Antibody variants against a Clostridium DUF4325 domain-containing protein

The target, a DUF4325 domain-containing protein from Clostridium: MKEIIVRDILKSNVAISKDDGDIVFNQIKTEIENKNSILIDFKNIDLINTAFLNNAIGKIYFIPIEKRMDTTVRIVNFPLEVMELLEEVINTAKEKASITEDA

The starting heavy and light variable domains, each numbered sequentially: VH: EVQLQQSGPGLVKPSQTLSLTCAISGDSITKNFVKWNWIRQSPSRGLEWLGRTRYILRWKNDYAVSVKSRITINPDTSKNQFSLQLNSVTPEDTAVYYCARSSSEEIYDLWGSPFDVWGQGTMVTVSS VL: QAVVTQPASVSGSPGQSITISCTGTSSDVGGLIYASWYQQHPGKAPKLIIYETSKRPSGISYRFSGSKSGNTASLTISGLQAEDEANYYCSSLDDVPSFGGGTKVTVL

Structure prediction before any mutation:
């Protein structure tokens, strides 16, 4: 299990930009492609928005299933007050990924 | 040990409201990220997920599209229970109804969560 | 919404191994990244026997094993016993879970 500590990657308690989202996503993608299971740790992140979450987490659902199927991807220490935001990002990404697969 | 105990009437007339209750022991209904689901089973439709309620700072419900206009799931924190109400039932709603828990850590598991504890089931017949 | 398919029935003799397949029709959303398996004896509620494709809950016999290749999950029951005669359902682990139609296992 590889731990990805968002605060350490960003060197900031703030996760609101698309570019920061892409930085985190690229580490996630690398570990998934290496068949590693990952734990994404949001400890000490004080501010999060949809721009960051779409690029960091939402994009995971666009990785082909055959690359993801032997991995576990889990999030820990996510701020409860923004949990609905995460769920909305995930649901939207799943819907869009289905359309992109040419239904 | 977590156990789910169901109660409610087994016969409902068409156009009326189906009401069932699921009592939880060995766990708290307000445990973060635990989801409390209703699932039904019939010979014609098989197993069919109907909806869920969960507590993360507040209650949030999700409902299957097929029943969204007719379904309500209500938590009762004081009794550690949750209910199903299905309005305007027809004979096609005849099924065995189950409540089920899905684990809180699976909302953080991007690939999903299983139904790890089930109620005993309630046979509900919708008939005149 | 994802659709998962299973054979209607599988049979085997005591002591043999049998395998039940479960195939998802949606490749990326609602597909079978994880599969779960439920055992249901007549008149009883479903019981979780495999989650996360290959993991067993506490109290589930190691004779039950799960695997996955592509969009097809498999449940294998080794050392088949009379008590294994039941219906077996696979499920995706999406926000809107899909269940297979069930496979009746008959012990000959």
């Amino acid at each position: 299990m590889k731990e990805i500590i968002v605060r350490d990657i960003l060197k900031s308690n703030v996760a609101i930009s698309k570019d920061d989202g892409d930085i985190v996503f690229n580490q996630i993608k690398t570990e998934i492609e290496n068949k590693n299971s990952i734990l994404i740790d949001f400890k000490n992140i004080d501010l999060i928005n949809t721009a960051f979450l779409n690029n960091a987490i939402g994009k995971i659902y666009f990785i082909p299933i055959e690359k993801r199927m032997d991995t576990t991807v889990r999030i820990v220490n996510f701020p409860l007050e923004v949990m609905e935001l995460l769920e909305e990002v995930i649901n939207t990404a799943k819907e869009k990924a289905s359309i992109t697969e040419d239904a | 040990e977590v156990q789910l105990q169901q109660s409610g009437p087994g016969l409902v007339k068409p156009s009326q409201t189906l009401s069932l209750t699921c009592a939880i022991s060995g766990d708290s209904i307000t445990k973060n990220f635990v989801k409390w689901n209703w699932i039904r089973q019939s010979p014609s439709r098989g197993l069919e997920w109907l909806g869920r309620t969960r507590y993360i700072l507040r209650w949030k419900n999700d409902y299957a599209v097929s029943v969204k206009s007719r379904i309500t799931i209500n938590p009762d924190t004081s009794k550690n229970q949750f209910s199903l109400q299905l309005n305007s039932v027809t004979p096609e709603d005849t099924a065995v109804y189950y409540c089920a828990r899905s684990s809180s850590e699976e909302i953080y598991d991007l690939w999903g969560s299983p139904f790890d504890v089930w109620g005993q089931g309630t046979m509900v017949t919708v008939s005149s | 919404q994802a659709v998962v398919t299973q054979p209607a029935s599988v049979s085997g003799s005591p002591g043999q191994s049998i395998t039940i397949s479960c195939t998802g029709t949606s490749s990326d959303v609602g597909g079978l990244i994880y599969a779960s398996w439920y055992q249901q004896h007549p008149g009883k509620a479903p019981k979780l026997i495999i989650y996360e494709t290959s993991k067993r809950p506490s109290g589930i016999s190691y004779r039950f094993s799960g695997s996955k290749s592509g969009n097809t999950a498999s449940l294998t029951i080794s050392g088949l016993q009379a008590e294994d005669e039941a219906n077996y359902y696979c499920s995706s682990l999406d926000d809107v879970p899909s269940f297979g139609g069930g496979t009746k296992v008959t012990v000959l």

Nothing here is measured in an assay; all structures and effects on binding are model predictions.

Problem. Heavy Asp109 in CDR-H3 forms a salt bridge with target Arg74, and light Ile33 in CDR-L1 packs against target Ile65 and Arg68. What do tryptophan in place of Asp109 and phenylalanine in place of Ile33 do to predicted binding?

Solution. They are predicted to weaken it. Trp109 lies against Arg74 but cannot pair with its charge, and Phe33 finds no steady partner. Either loss could be responsible. The starting design remains the current lead.

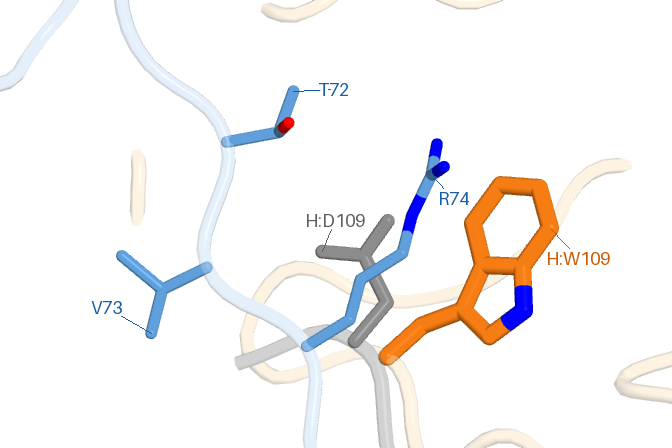
Tryptophan in place of heavy Asp109 near target Thr72, Val73 and Arg74, with old side chains gray, new ones orange and target residues blue. The close-ups each come from a single predicted structure, whose polar contacts are dashed; some don't hold up in repeat predictions, and the text doesn't count them.

Problem. In CDR-L3, light Leu93 has no steady target contact and light Asp94 only grazes target Lys94. Would the variant with valine in place of Leu93 and glutamate in place of Asp94 be expected to bind less well than the current lead?

Solution. No; better binding is predicted. Neither new residue holds on to the target, so the contacts leave the gain unexplained. This variant becomes the current lead.

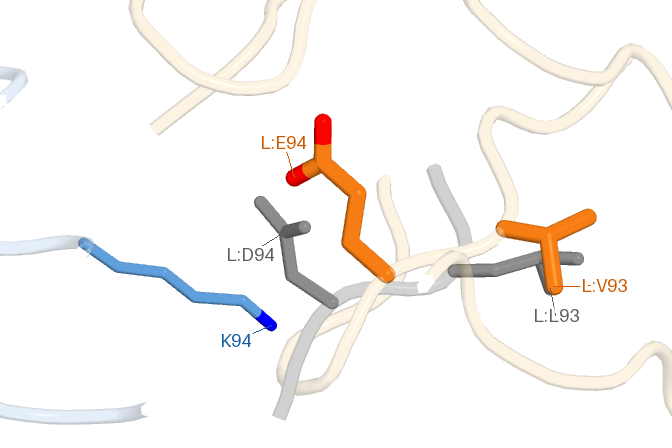
Valine in place of light Leu93 and glutamate in place of light Asp94, with target Lys94.

Problem. Heavy Trp111 packs against target Ile60, Tyr61, Arg68 and Val73 and hydrogen-bonds to target Thr71, while light Glu52 in CDR-L2 pairs with target Arg74. Is predicted binding lost with leucine in place of Trp111 and serine in place of Glu52?

Solution. Yes, predicted binding declines sharply, and the variant is dropped. It cannot be placed reliably on the target, plausibly because a broad aromatic anchor and a salt bridge go at once.

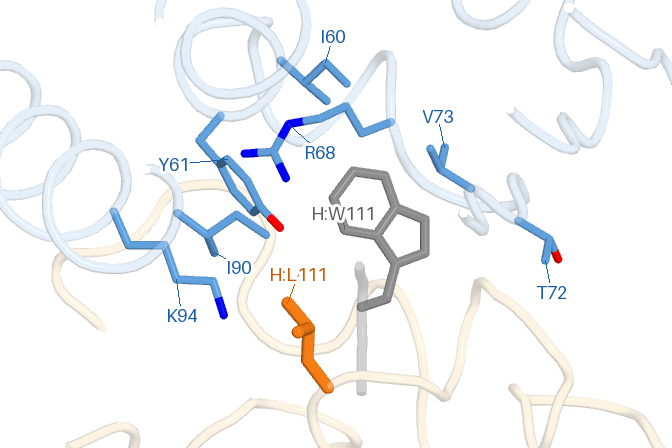
Leucine in place of heavy Trp111, overlaid on the earlier pose, near target Ile60, Tyr61, Arg68 and Val73.

Problem. Light Leu32 in CDR-L1 just brushes target Met69. What does glutamine in place of Leu32 do to predicted binding?

Solution. It weakens predicted binding, so leucine stays. Gln32 skims target Arg68, while heavy Tyr108 loses its packing on target Met83 and light Tyr34 its packing on target Thr72. Leu32 may help position other residues.

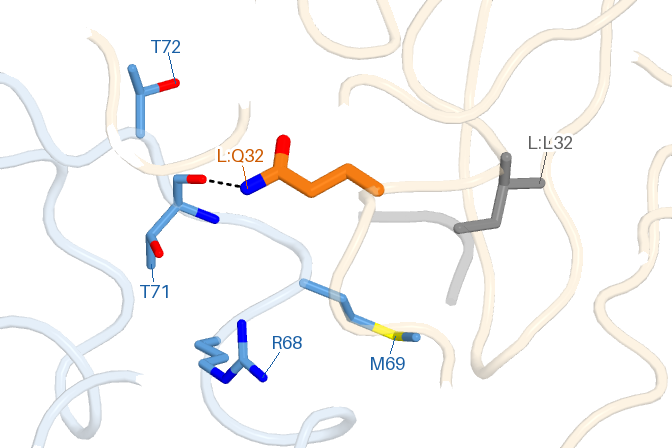
Glutamine in place of light Leu32, with target Arg68, Met69, Thr71 and Thr72.

Problem. In CDR-H3, heavy Glu105 makes no lasting contact and heavy Ile107 rests on target Arg74 and Val76. Would the variant with glycine in place of Glu105 and serine in place of Ile107 be expected to bind less well than the current lead?

Solution. No; better binding is expected, and this becomes the current lead. Gly105 stays clear of the target and Ser107 keeps only Arg74. With no contact gained, smaller residues perhaps let the loop settle more easily.

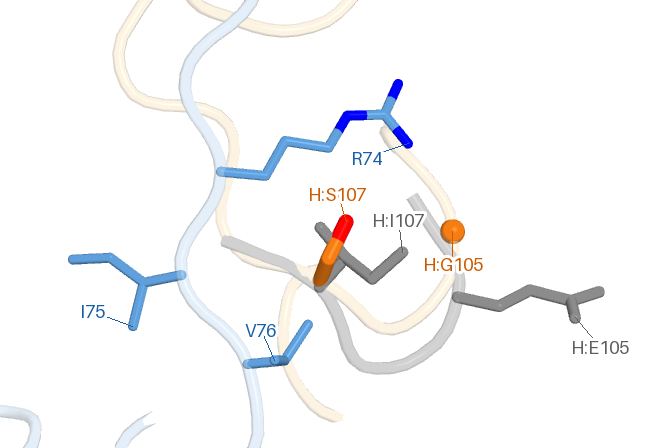
Glycine in place of heavy Glu105 and serine in place of heavy Ile107, with target Arg74, Ile75 and Val76.

Problem. Heavy Leu110 packs against target Ile60, Tyr61, Val73 and Ile75, and its backbone hydrogen-bonds to Tyr61 and Val73. Heavy Trp111 shares this patch and reaches target Arg68 and Thr71. Is predicted binding lost with glutamine in place of Leu110 and tyrosine in place of Trp111?

Solution. Yes, the predicted decline is large, and both mutations are discarded. Gln110 hydrogen-bonds to Tyr61, and both new residues bond to the Val73 backbone, but neither reaches Ile60 or Ile75. Polar contacts seem a poor substitute for burying this hydrophobic patch.

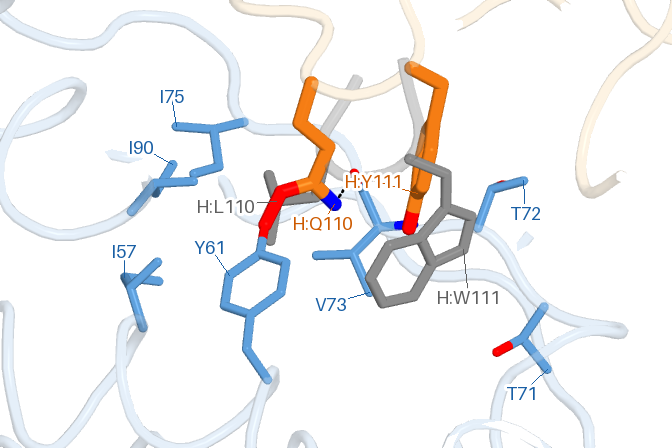
Glutamine in place of heavy Leu110 and tyrosine in place of heavy Trp111, with target Tyr61, Thr72, Val73 and Ile75.

Problem. Light Gly30 and Leu32 lightly touch target Ile65 and Met69, respectively. What do aspartate in place of Gly30 and valine in place of Leu32 do to predicted binding?

Solution. They are predicted to weaken it and are not kept. Asp30 sits near target Glu66 and Glu101, where repulsion is likely. Val32 only grazes Ile65, and losing the leucine may cost something too.

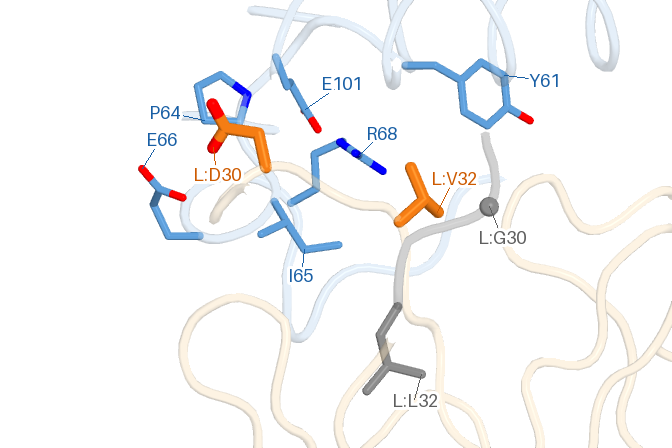
Aspartate in place of light Gly30 and valine in place of light Leu32, with the old binder overlaid on the new pose, near target Ile65, Glu66 and Glu101.

Problem. Light Ser27 in CDR-L1 skims target Asp102, and light Glu52 pairs with target Arg74. Would the variant with lysine in place of Ser27 and arginine in place of Glu52 be expected to bind less well than the current lead?

Solution. Yes, it is predicted to bind less well, so the current lead stands. Lys27 makes only glancing contact, Arg52 puts positive charge beside Arg74, and light Asp95 loses its salt bridge to target Lys94. The charge reversal is the likeliest cause.

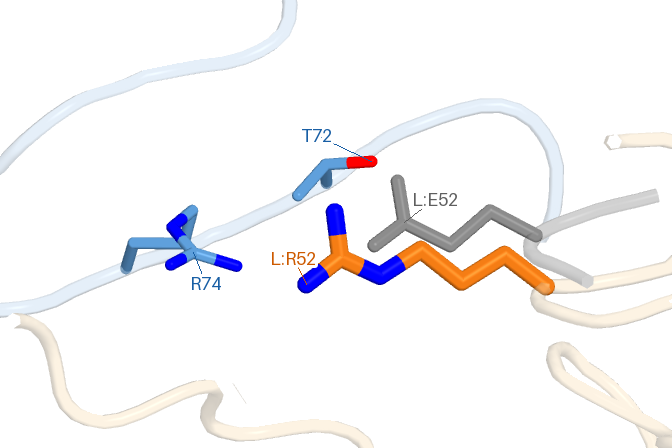
Arginine in place of light Glu52, with target Thr72 and Arg74.

Problem. Is predicted binding lost with glycine in place of light Ser27, which has only that faint contact with target Asp102?

Solution. No, it is predicted to be preserved. Gly27 merely brushes target Ile65 and Glu101, suggesting that little depends on this side chain. Serine is retained.

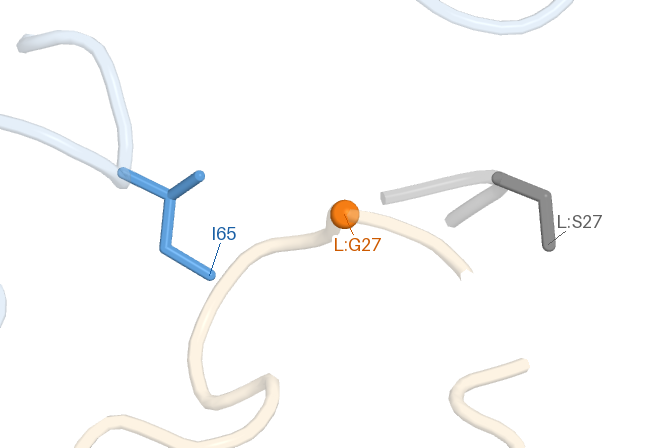
Glycine in place of light Ser27, with the old binder overlaid on the new pose, near target Ile65.

Problem. Heavy Arg58 in CDR-H2 forms a salt bridge with target Glu84, and heavy Trp111 combines its packing with hydrogen bonding to target Thr71. What do tyrosine in place of Arg58 and phenylalanine in place of Trp111 do to predicted binding?

Solution. They are predicted to weaken it greatly and are dropped. Tyr58 offers Glu84 only a neutral hydrogen bond. Phe111 keeps the packing partners but, lacking tryptophan's ring NH, cannot bond to Thr71. Both losses probably matter, though this variant cannot separate them.

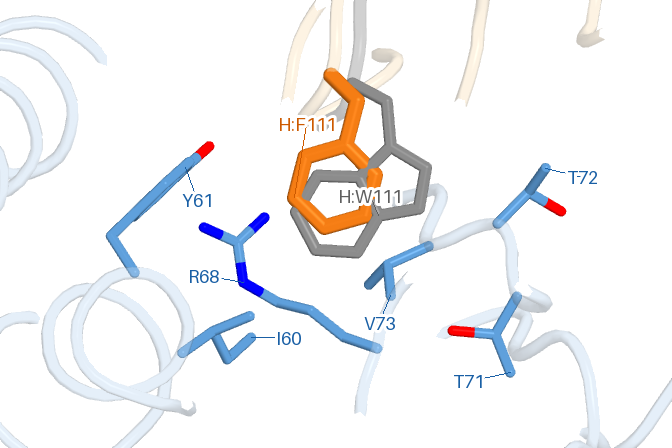
Phenylalanine in place of heavy Trp111, with target Ile60, Tyr61, Arg68, Thr71 and Val73.

Problem. Heavy Tyr108 bonds backbone to backbone with target Ile75 and packs on target Met83, Glu87 and Ile90; light Val29 touches target Ser98. Would the variant with phenylalanine in place of Tyr108 and isoleucine in place of Val29 be expected to bind less well than the current lead?

Solution. No, comparable binding is predicted, and the current lead is unchanged. Phe108 keeps all but the Glu87 contact, while Ile29 has no steady partner. The ring and backbone apparently do most of the work at heavy 108.

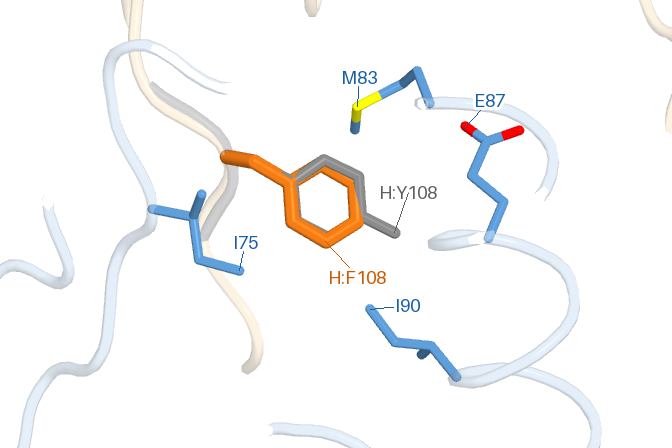
Phenylalanine in place of heavy Tyr108, with target Ile75, Met83, Glu87 and Ile90.

Problem. Light Tyr34 in CDR-L1 packs against and hydrogen-bonds to target Thr72. Is predicted binding lost with leucine in place of Tyr34?

Solution. No, a gain is predicted, making this the current lead. Leu34 packs on target Asp70 and Thr71 and bonds backbone to backbone with target Met69, while heavy Tyr108 gains a hydrogen bond to target Glu87. Leucine probably lets the two loops nestle together while still providing a side chain to pack.

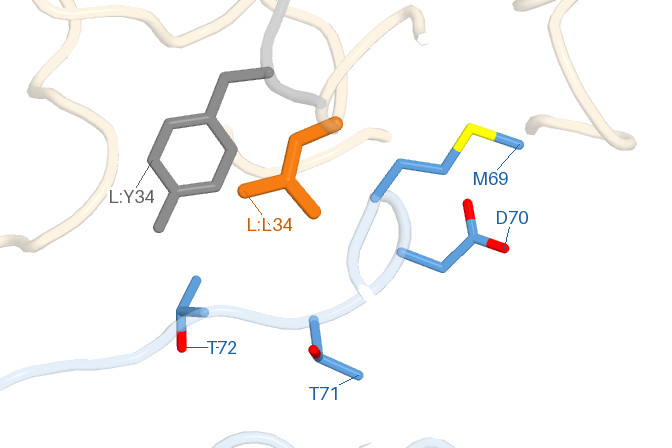
Leucine in place of light Tyr34, with target Met69, Asp70, Thr71 and Thr72.

Problem. In CDR-H2, heavy Arg54 pairs with target Glu87, and heavy Leu57 packs on target Leu80 and Glu81. What do alanine in place of Arg54 and glutamate in place of Leu57 do to predicted binding?

Solution. They are predicted to weaken it and are set aside. Ala54 loses contact. Glu57 hydrogen-bonds to the backbone of target Val82, Met83 and Glu84 but approaches the negative charge of Glu84. Removing a positive charge and adding a negative one likely suits this acidic helix poorly.

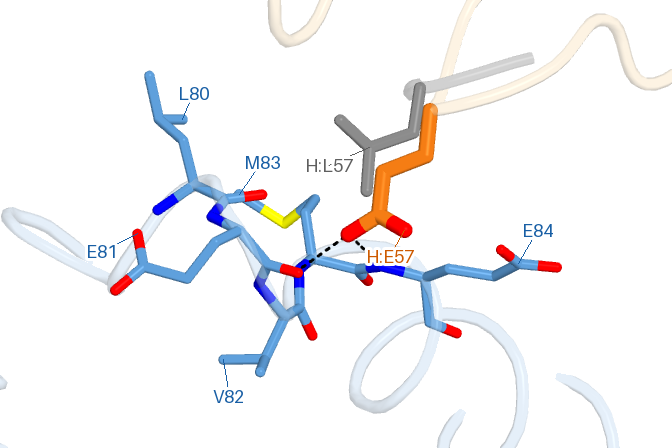
Glutamate in place of heavy Leu57, with the old binder overlaid on the new pose, beside target Leu80 through Glu84.

Problem. Heavy Leu57 still rests on target Leu80 and Glu81. Would the variant with arginine in place of Leu57 be expected to bind less well than the current lead?

Solution. No, similar binding is expected, and leucine stays. Arg57 keeps both contacts and hydrogen-bonds to the Glu81 backbone. Its long aliphatic stem seems to stand in for leucine, without forming a salt bridge.

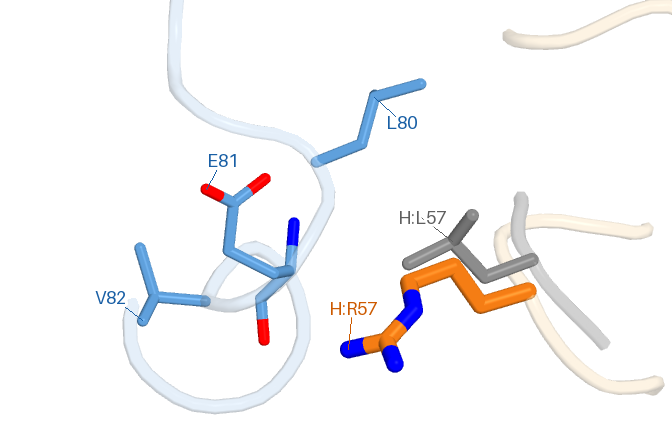
Arginine in place of heavy Leu57, with target Leu80, Glu81 and Val82.

Problem. Light Ile33 now packs on target Met69, and light Leu34 holds the target loop from Met69 to Thr71. Is predicted binding lost with tryptophan in place of Ile33 and serine in place of Leu34?

Solution. Yes, predicted binding falls steeply, and neither mutation is kept. Trp33 packs on target Arg68 instead, and Ser34 lets go of the loop. Serine is probably too small, and a bulky ring at light 33 may also fit badly.

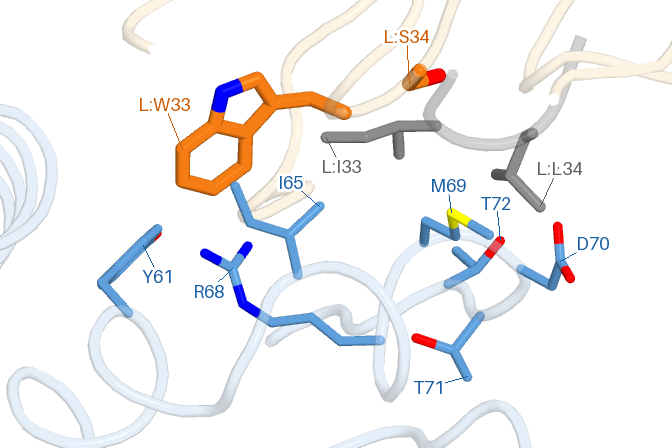
Tryptophan in place of light Ile33 and serine in place of light Leu34, with target Arg68 through Thr72.

Problem. Heavy Asn32 in CDR-H1 grazes target Leu80, and heavy Ile56 in CDR-H2 packs on target Met83. What do phenylalanine in place of Asn32 and glutamate in place of Ile56 do to predicted binding?

Solution. They are predicted to weaken it severely and are discarded. Phe32 packs on Leu80, but Glu56 gives up Met83 and lies near target Glu87, which loses its hydrogen bond from heavy Tyr108. Charge repulsion is a plausible cause.

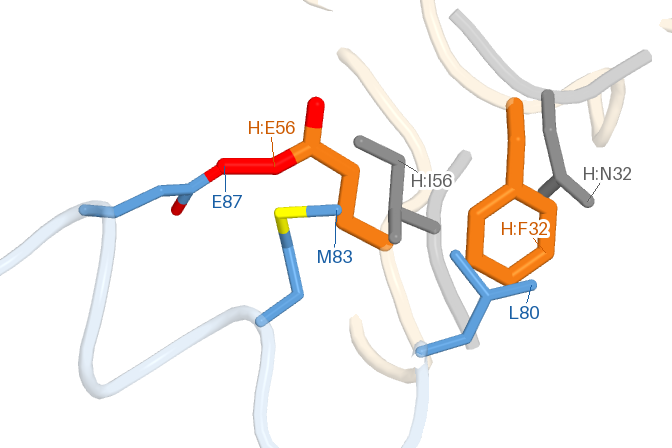
Phenylalanine in place of heavy Asn32 and glutamate in place of heavy Ile56, with target Leu80, Met83 and Glu87.

Problem. Light Gly31 in CDR-L1 makes faint contact with target Ile65 and Met69. Would the variant with valine in place of Gly31 be expected to bind less well than the current lead?

Solution. No, comparable binding is predicted, so glycine stays. Val31 packs on both residues, but the contacts do not explain why this brings no benefit.

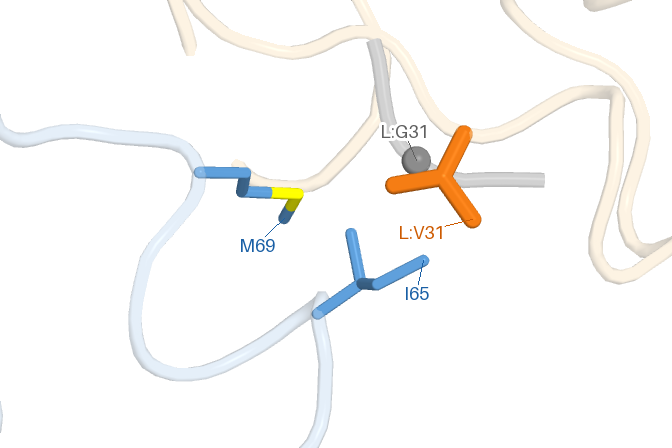
Valine in place of light Gly31, with target Ile65 and Met69.

The best design carries heavy Gly105 and Ser107 with light Leu34, Val93 and Glu94. It has a confidently modelled interface and is predicted to bind far better than the start.

Its sequences: VH: EVQLQQSGPGLVKPSQTLSLTCAISGDSITKNFVKWNWIRQSPSRGLEWLGRTRYILRWKNDYAVSVKSRITINPDTSKNQFSLQLNSVTPEDTAVYYCARSSSGESYDLWGSPFDVWGQGTMVTVSS VL: QAVVTQPASVSGSPGQSITISCTGTSSDVGGLILASWYQQHPGKAPKLIIYETSKRPSGISYRFSGSKSGNTASLTISGLQAEDEANYYCSSVEDVPSFGGGTKVTVL

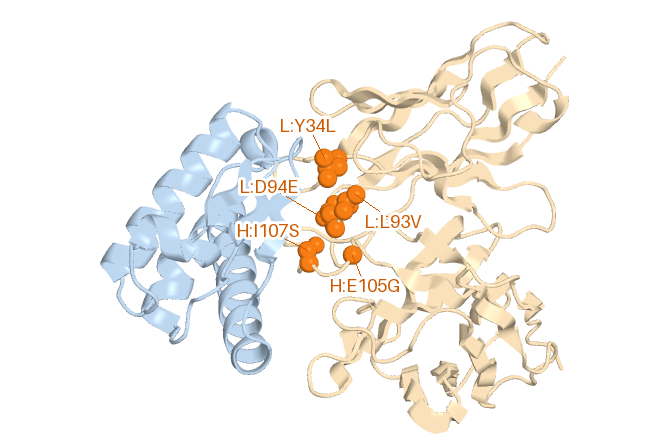
The final complex, with the target pale blue, the binder pale orange and side chains that differ from the start as orange spheres.

The predictions favor a hydrophobic core of heavy Leu110 and Trp111 against target Ile60, Tyr61 and Val73, with the tryptophan also bonding to target Thr71. Beside it, they favor an aromatic ring at heavy 108, backbone pairing with the target strand at Val73 and Ile75, and leucine at light 34 against the target's Met69 to Thr71 loop. Small residues at heavy 105 and 107 are favored as a pair.

Around this core, the predictions favor opposite charges: heavy Asp109 and light Glu52 at target Arg74, light Asp95 at target Lys94, and heavy Arg54, Arg58 and Lys60 at target Glu84 and Glu87. They disfavor variants that replace heavy Trp111 or light Leu32, put large rings at light 33, or bring like charges near the target's Arg74 or its acidic patches. Most of these mutations come in pairs, so their individual costs remain uncertain.